# Antibody Fv edits against the thiamine biosynthesis protein ThiS

The target was the thiamine biosynthesis protein ThiS from Succinivibrionaceae.

Target sequence: MKIFFNGEELEVDNGLSLAQFIKDRGLTPDGTACAVDENIIPKATWSDFKLEENMHLDVFTLVAGG

Starting Fv, with heavy (HC) and light (LC) chains each numbered sequentially: VH: QVQLVQSGAEVKKPGASVKVSCKASGYTFTYYNMHWVRQAPGQGLEWMGYIDIDDGDTKYAQNFQDRVTMTRDTSISTAYMELSRLRSDDTAVYYCARMSPYIRSPTVILYWGQGTTVTVSS VL: DIVMSQSPSSLSASVGDRVTITCKSSQSLYYSFNSRNYLAWYQQKPGKSPKLLIYWASSLQSGVPDRFSGSGSGTDFTLTISSLQPEDFATYYCQQFSSGYTFGQGTKLEIK

Predicted structure:
């Protein structure tokens, strides 16, 4: 299925969780934030959040203080 | 049309286990997690956890962590919840439940099974 | 875990009344990035499964009558029925979906 990852079209498997997507891309869960259609997906719920067709997923790094 | 059909009522003695089934239809079973929620007589709803149908990973509410096991059989589109070491206060209606599609509403439960009554009596 | 507390535990009201039910969470459900509160309201009639009414604290689910509304932010939330109808006899639950999924203990609404 097709999603938009940080503005770019990307093909992903149907039924893929956000938690697994982040892991598959080698991103560090600590210091990462995710939003779909500009709405935050709480990190505690990433494993329950399933990606869907045409979602606009924004993934960004939170800069640690110091 | 999404349907969640649960197994029938159970009567158990304290110390036993119960396994409730939930057969899903009307959608691709592996695309959504299955949640379990219970309700004791005259009491509120209590979230128990979910299973990721695709990979089998689970997340349990802390109160159930040591007694609940959630599984699935994708070949028959059926999820299971097993509660062990039953006590009288486990008497409740047990629901399976599924999330709404995000486009319809975000990350909230929308579809519920009919409920399975489990009675634990000595 | 986030604890959800509802008030009152029960109330009686007449058809046409304005009814208000409150819900408090032990932790904030507000995310400033998108200005959303991760709270839902459900209605449950005797012998039936729960029905979703409201998500994101104030967004009305499709098919729910507009006499239902939600408000509040952070830790304090309100469900309002602007003109109570006979079919609104039910128990109402709030639920957080920010960290796990926990329900309030419910508010039973009885029609006089």
């Amino acid at each position: 299925m097709k999603i938009f990852f940080n503005g770019e079209e990307l093909e992903v498997d149907n039924g893929l969780s956000l938690a697994q997507f982040i892991k598959d891309r080698g991103l560090t869960p600590d210091g990462t934030a995710c939003a779909v259609d500009e709405n935050i997906i709480p990190k505690a719920t990433w494993s329950d959040f399933k990606l869907e067709e045409n979602m606009h997923l924004d993934v960004f790094t939170l800069v640690a203080g110091g | 049309q999404v349907q969640l059909v649960q197994s029938g009522a159970e009567v158990k003695k304290p110390g036993a286990s119960v396994k409730v089934s939930c057969k899903a239809s009307g959608y691709t079973f592996t695309y959504y997690n299955m949640h379990w929620v219970r309700q004791a007589p005259g009491q509120g709803l209590e979230w128990m956890g979910y299973i990721d149908i695709d990979d089998g990973d689970t997340k349990y509410a802390q109160n159930f962590q040591d007694r609940v096991t959630m599984t699935r059989d994708t070949s028959i589109s059926t999820a299971y919840m097993e509660l062990s070491r039953l006590r009288s206060d486990d008497t409740a209606v047990y629901y399976c439940a599924r999330m709404s599609p995000y486009i319809r509403s975000p990350t909230v439960i929308l579809y519920w099974g009919q409920g399975t009554t489990v009675t634990v009596s000595s | 875990d986030i604890v959800m507390s509802q008030s009152p535990s029960s109330l009686s009201a007449s058809v046409g009344d304005r009814v208000t039910i409150t819900c408090k969470s032990s932790q904030s459900l507000y995310y400033s990035f998108n200005s959303r509160n991760y709270l839902a309201w459900y209605q449950q009639k005797p012998g039936k499964s729960p029905k979703l009414l409201i998500y994101w604290a104030s967004s009305l689910q499709s098919g729910v009558p507009d006499r239902f509304s939600g408000s509040g932010s952070g830790t304090d939330f309100t469900l309002t029925i602007s003109s109570l109808q006979p079919e609104d006899f039910a128990t109402y639950y709030c639920q957080q979906f920010s960290s796990g999924y926990t329900f309030g203990q419910g508010t039973k609404l009885e029609i006089k």

All structures and binding effects were predicted by computation, and none was measured.

## LC W56N

LC W56N was predicted to be strongly deleterious, so the starting Fv remained the working design. The CDR-L2 tryptophan had rested against target N39, and the mutant could not be placed reliably on ThiS. Asparagine probably offered too little surface to replace the broad indole ring.

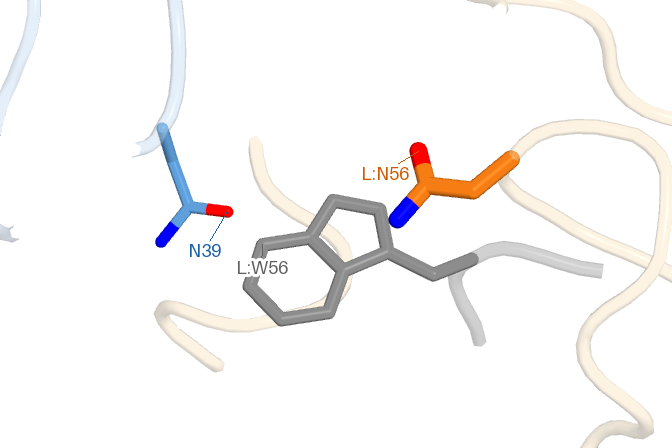
LC W56N beside target N39, with the old side chain gray, the new one orange and the target blue. Only one of the repeated predictions is pictured each time, with dashes for its possible hydrogen bonds; the text follows the consensus of the predictions, so the two can differ.

## HC T107L

HC T107L improved predicted binding and entered the working design. In CDR-H3, threonine had touched target F49, whereas leucine reached both I41 and F49. A longer, wholly nonpolar side chain plausibly suited this hydrophobic pair better. Nearby, packing against target I40 passed from LC N34 to LC Y38.

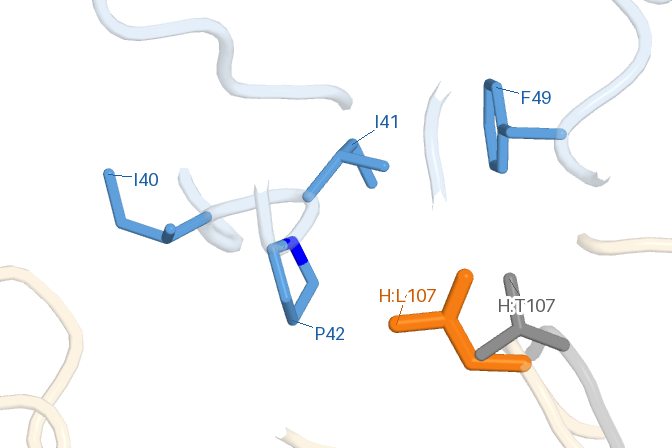
HC T107L with target I40, I41, P42 and F49.

## HC I53T

With HC I53T, predicted binding was essentially unchanged, and the edit was not kept. Neither side chain made a persistent target contact from this CDR-H2 position. The backbone of HC T30 gained a hydrogen bond to target K50, with no evident benefit.

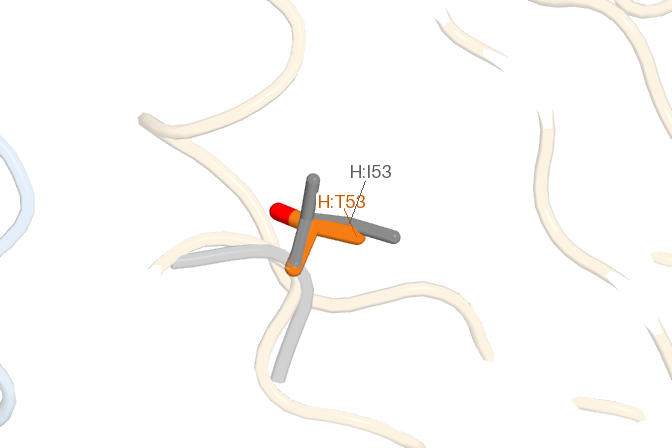
HC I53T, with no target residue close enough to be drawn.

## HC H35Y

The HC H35Y mutant was far inferior to the working design by the score. The CDR-H1 histidine had packed against target D48 and hydrogen-bonded to it, while tyrosine yielded no dependable model of the complex. Tyrosine can also donate a hydrogen bond, so the likelier problem was its greater length crowding the aspartate.

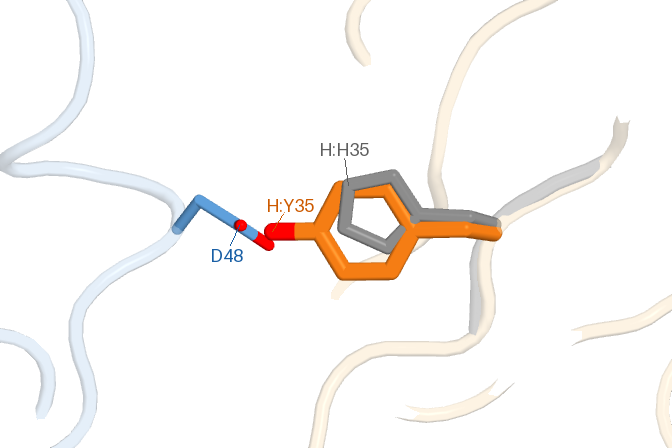
HC H35Y laid onto the working design's pose, beside target D48.

## HC L107G

HC L107G sharply reduced predicted binding, and leucine stayed. Glycine removed the side chain that had covered target I41 and F49, and the binding mode became uncertain. The order of leucine over threonine over glycine suggested that nonpolar bulk mattered here, although glycine may also have loosened CDR-H3.

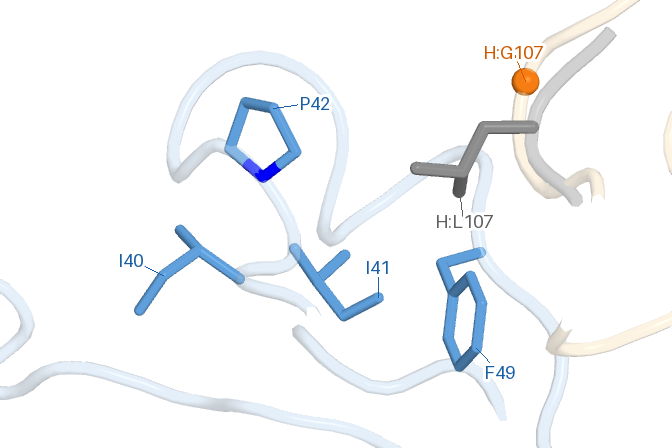
HC L107G laid onto the working design's pose, with target I40, I41, P42 and F49.

## HC Y32W and LC Y31F

Together, HC Y32W and LC Y31F were predicted to be highly deleterious, and neither was retained. HC Y32 in CDR-H1 had only grazed target K50 and E52, while LC Y31 in CDR-L1 had lain against target I40 and P42. No trustworthy complex emerged, and this mutant alone could not separate the effect of a bulkier ring from that of a missing hydroxyl.

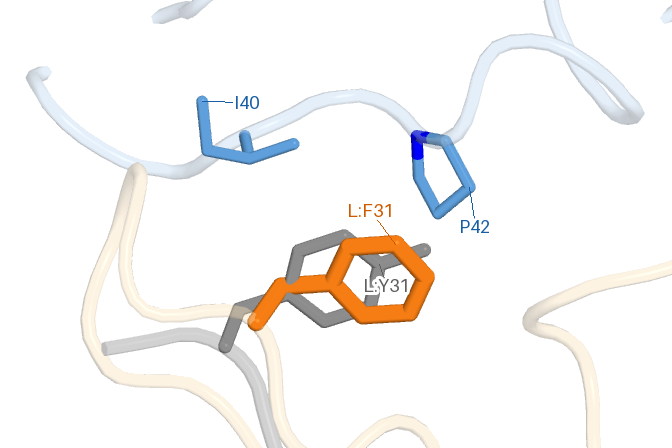
LC Y31F from the double mutant, laid onto the working design's pose near target I40 and P42.

## LC Y38F

Predicted binding fell steeply with LC Y38F, which was discarded. This CDR-L1 tyrosine had packed against target I40 and P42 and hydrogen-bonded to the I40 backbone. Phenylalanine kept the ring, yet the mutant had no well-defined position on the target. The hydroxyl therefore seemed important, perhaps because it satisfied a backbone polar group in otherwise nonpolar surroundings.

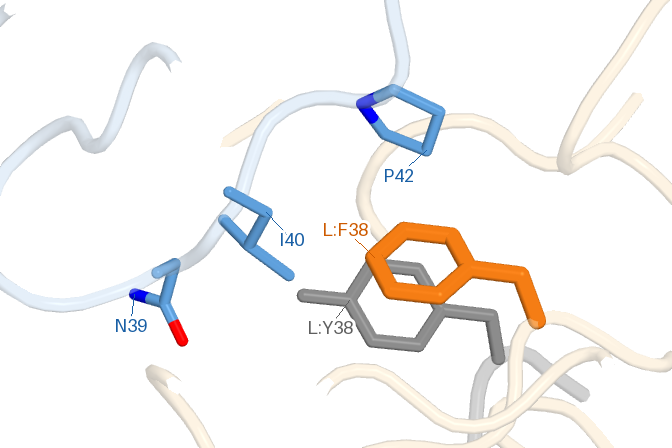
LC Y38F with target N39, I40 and P42.

## HC P101A

HC P101A scored far below the working design and was dropped. The proline had made only glancing contact with target E52, so direct contacts did not explain why alanine gave no reliable complex. Proline's restricted backbone may have shaped CDR-H3 and helped position the neighbouring HC Y102.

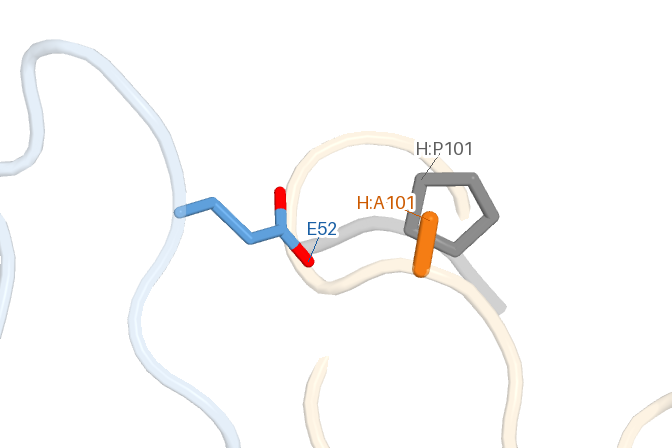
HC P101A near target E52.

## HC Y102M and HC L107G

Combining HC Y102M with HC L107G greatly reduced predicted binding, leaving the working design as it was. HC Y102 had nestled against target V36, F49 and M55, and HC L107 against target I41 and F49. With both CDR-H3 residues replaced, the interface could not be modelled convincingly. Because the glycine edit had been so damaging alone, this mutant said little about methionine.

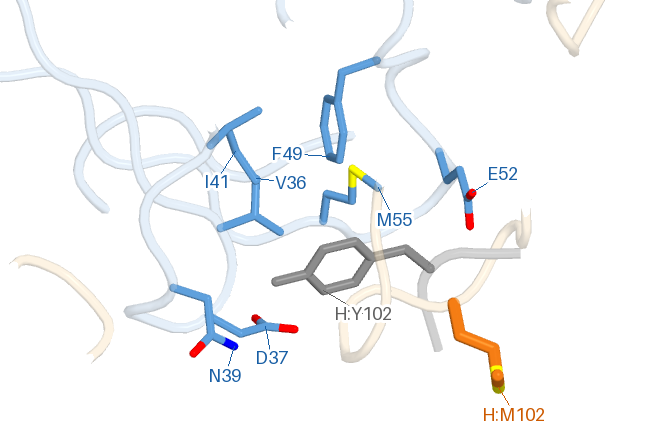
HC Y102M from the double mutant, laid onto the working design's pose among target V36, D37, N39, I41, F49, E52 and M55.

## HC Y102M

On its own, HC Y102M was also predicted to be strongly deleterious and was set aside. Besides its packing, the tyrosine had hydrogen-bonded to target N39 and the V36 backbone, while its own backbone bonded to target E52. The mutant's placement was uncertain. Methionine is hydrophobic, but it probably could not replace a rigid ring and a polar tip at this mixed site.

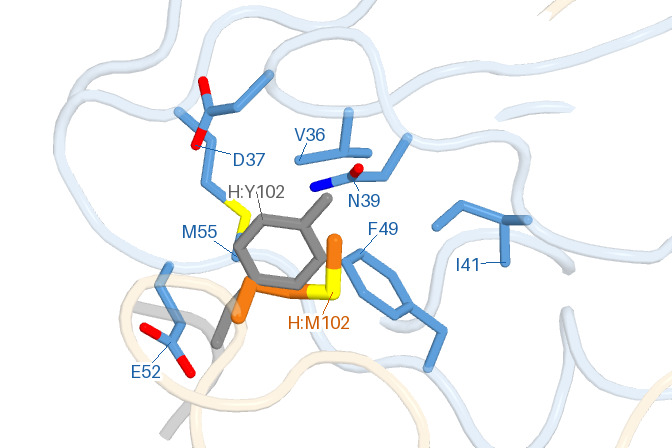
HC Y102M with target V36, D37, N39, I41, F49, E52 and M55.

## LC Y31F

The single LC Y31F mutant was much inferior by the score, so tyrosine remained. Phenylalanine still met target I40 but lost P42, and elsewhere HC Y50 lost its hydrogen bond to target S47. The LC Y31 hydroxyl had shown no bond to the target, so these contacts only partly explained the large penalty. It may have helped orient the ring or its loop. This edit could have sufficed to impair the earlier double mutant, leaving the effect of HC Y32W unknown.

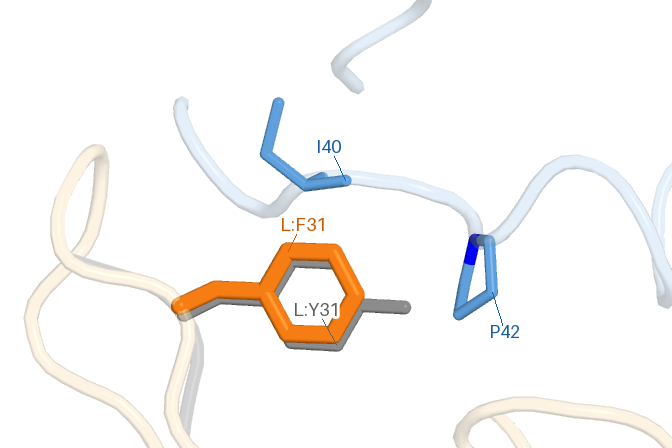
LC Y31F beside target I40 and P42.

## HC Y50L

HC Y50L caused a large drop in predicted binding and was not kept. The CDR-H2 tyrosine had hydrogen-bonded to target S47 and the D48 backbone, both in a helix, and had packed against D48. Leucine preserved only the packing. HC N33 and HC H35 also lost their hydrogen bonds to target D48, and LC F33 lost contact with target E38. A purely nonpolar side chain probably left the aspartate covered but short of polar partners.

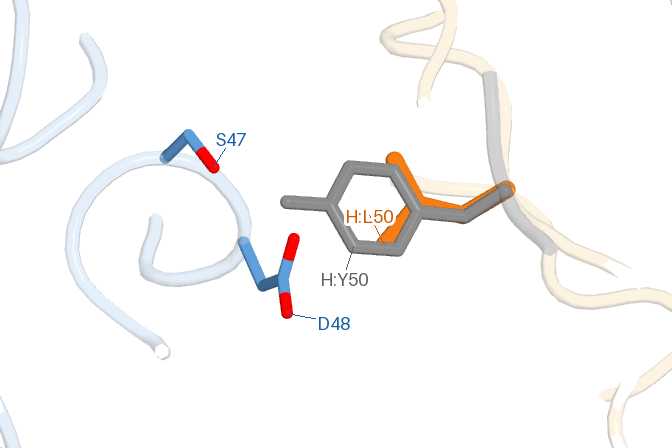
HC Y50L with target S47 and D48.

## HC Y50S

HC Y50S was predicted to be beneficial and joined HC T107L in the working design. Serine gave up the tyrosine's contacts and formed its own hydrogen bond to target D48. HC K59 gained a salt bridge to that aspartate, while HC N33 and the HC T30 backbone gained hydrogen bonds to target K50.

HC H35 lost its hydrogen bond to target D48, just as it had with leucine, so that bond appeared dispensable. Comparing tyrosine, leucine and serine suggested that hydrogen bonding mattered more than bulk here. The small serine may also have made room for the lysine to approach.

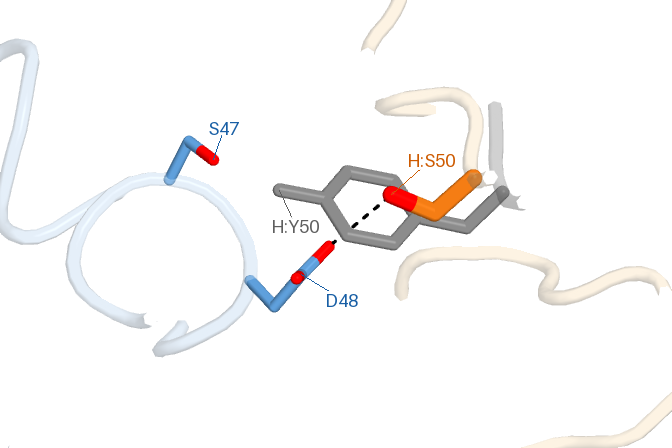
HC Y50S with target S47 and D48.

## HC T30E and LC Y101H

The mutant carrying HC T30E and LC Y101H was far inferior by the score, and both edits were dropped. HC T30 in CDR-H1 had bonded to target K50 through its backbone. LC Y101 in CDR-L3 had leaned on target T45 and D48 and hydrogen-bonded to D48. The mutant gave no credible bound arrangement. Histidine may have been too short to reach the aspartate, or glutamate may have disturbed its own loop, but neither edit was tested alone.

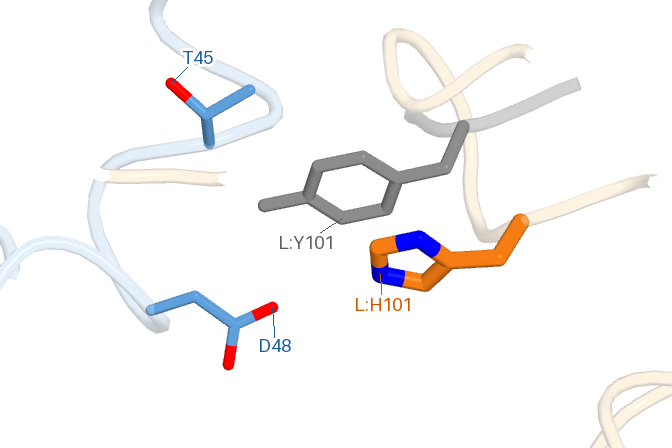
LC Y101H with target T45 and D48.

## HC I53T and HC D54Y

HC I53T with HC D54Y improved predicted binding, and both CDR-H2 edits were carried forward. HC D54 had only skimmed target N14, G15 and K50, whereas tyrosine hydrogen-bonded to target D13 and lay against G15. Glycine leaves the backbone accessible to a flat ring, and removing a negative charge near target D13 may also have helped.

HC T53 just brushed target K50, where isoleucine had made no lasting contact. Its earlier neutral result pointed to the tyrosine as the likelier contributor, but that test preceded HC Y50S, and HC D54Y was never tried alone.

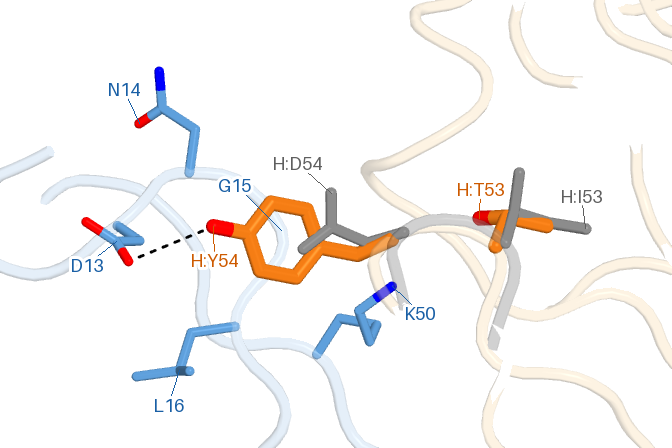
HC D54Y and HC I53T with target D13, N14, G15, L16 and K50.

## HC Y50S, I53T, D54Y and T107L together

The best design carried these four HC edits and an unchanged LC. It was far superior to the starting Fv by the score, and its interface was predicted with confidence.

Final sequence: VH: QVQLVQSGAEVKKPGASVKVSCKASGYTFTYYNMHWVRQAPGQGLEWMGSIDTYDGDTKYAQNFQDRVTMTRDTSISTAYMELSRLRSDDTAVYYCARMSPYIRSPLVILYWGQGTTVTVSS VL: DIVMSQSPSSLSASVGDRVTITCKSSQSLYYSFNSRNYLAWYQQKPGKSPKLLIYWASSLQSGVPDRFSGSGSGTDFTLTISSLQPEDFATYYCQQFSSGYTFGQGTKLEIK

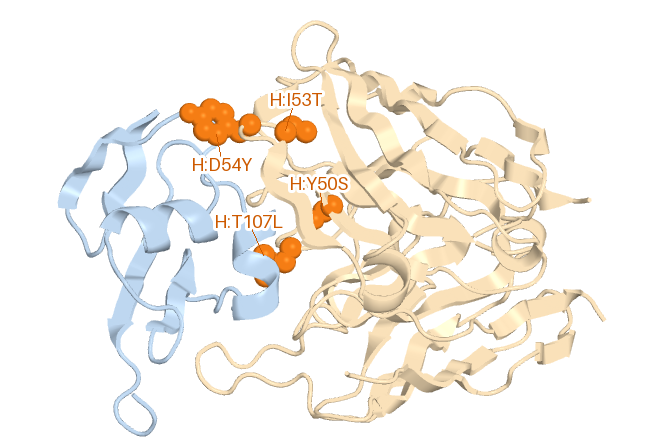
The final complex, with the target pale blue, the binder pale orange and the side chains that differ from the start as orange spheres.

## What the predictions favored against ThiS

Around target V36, I41, F49 and M55, the predictions favored substantial CDR-H3 side chains: HC L107 for nonpolar packing and HC Y102 for both packing and hydrogen bonds, probably supported by HC P101. Along the target loop from N39 to P42, they favored the aromatic LC Y31, LC Y38 and LC W56, with both tyrosine hydroxyls intact.

Target D48 was best served by polar partners: a small hydroxyl at HC S50, a positive charge at HC K59, and hydrogen bonds from HC N33 and LC Y101. The best model also paired HC D52 with target K50 and placed HC Y54, introduced alongside HC T53, against target D13 and G15.

The predictions argued against shrinking HC L107 or LC W56, replacing HC P101 with alanine, and enlarging HC H35 to tyrosine. They also consistently disfavored exchanging an interface tyrosine for a purely nonpolar side chain, even when the ring was preserved.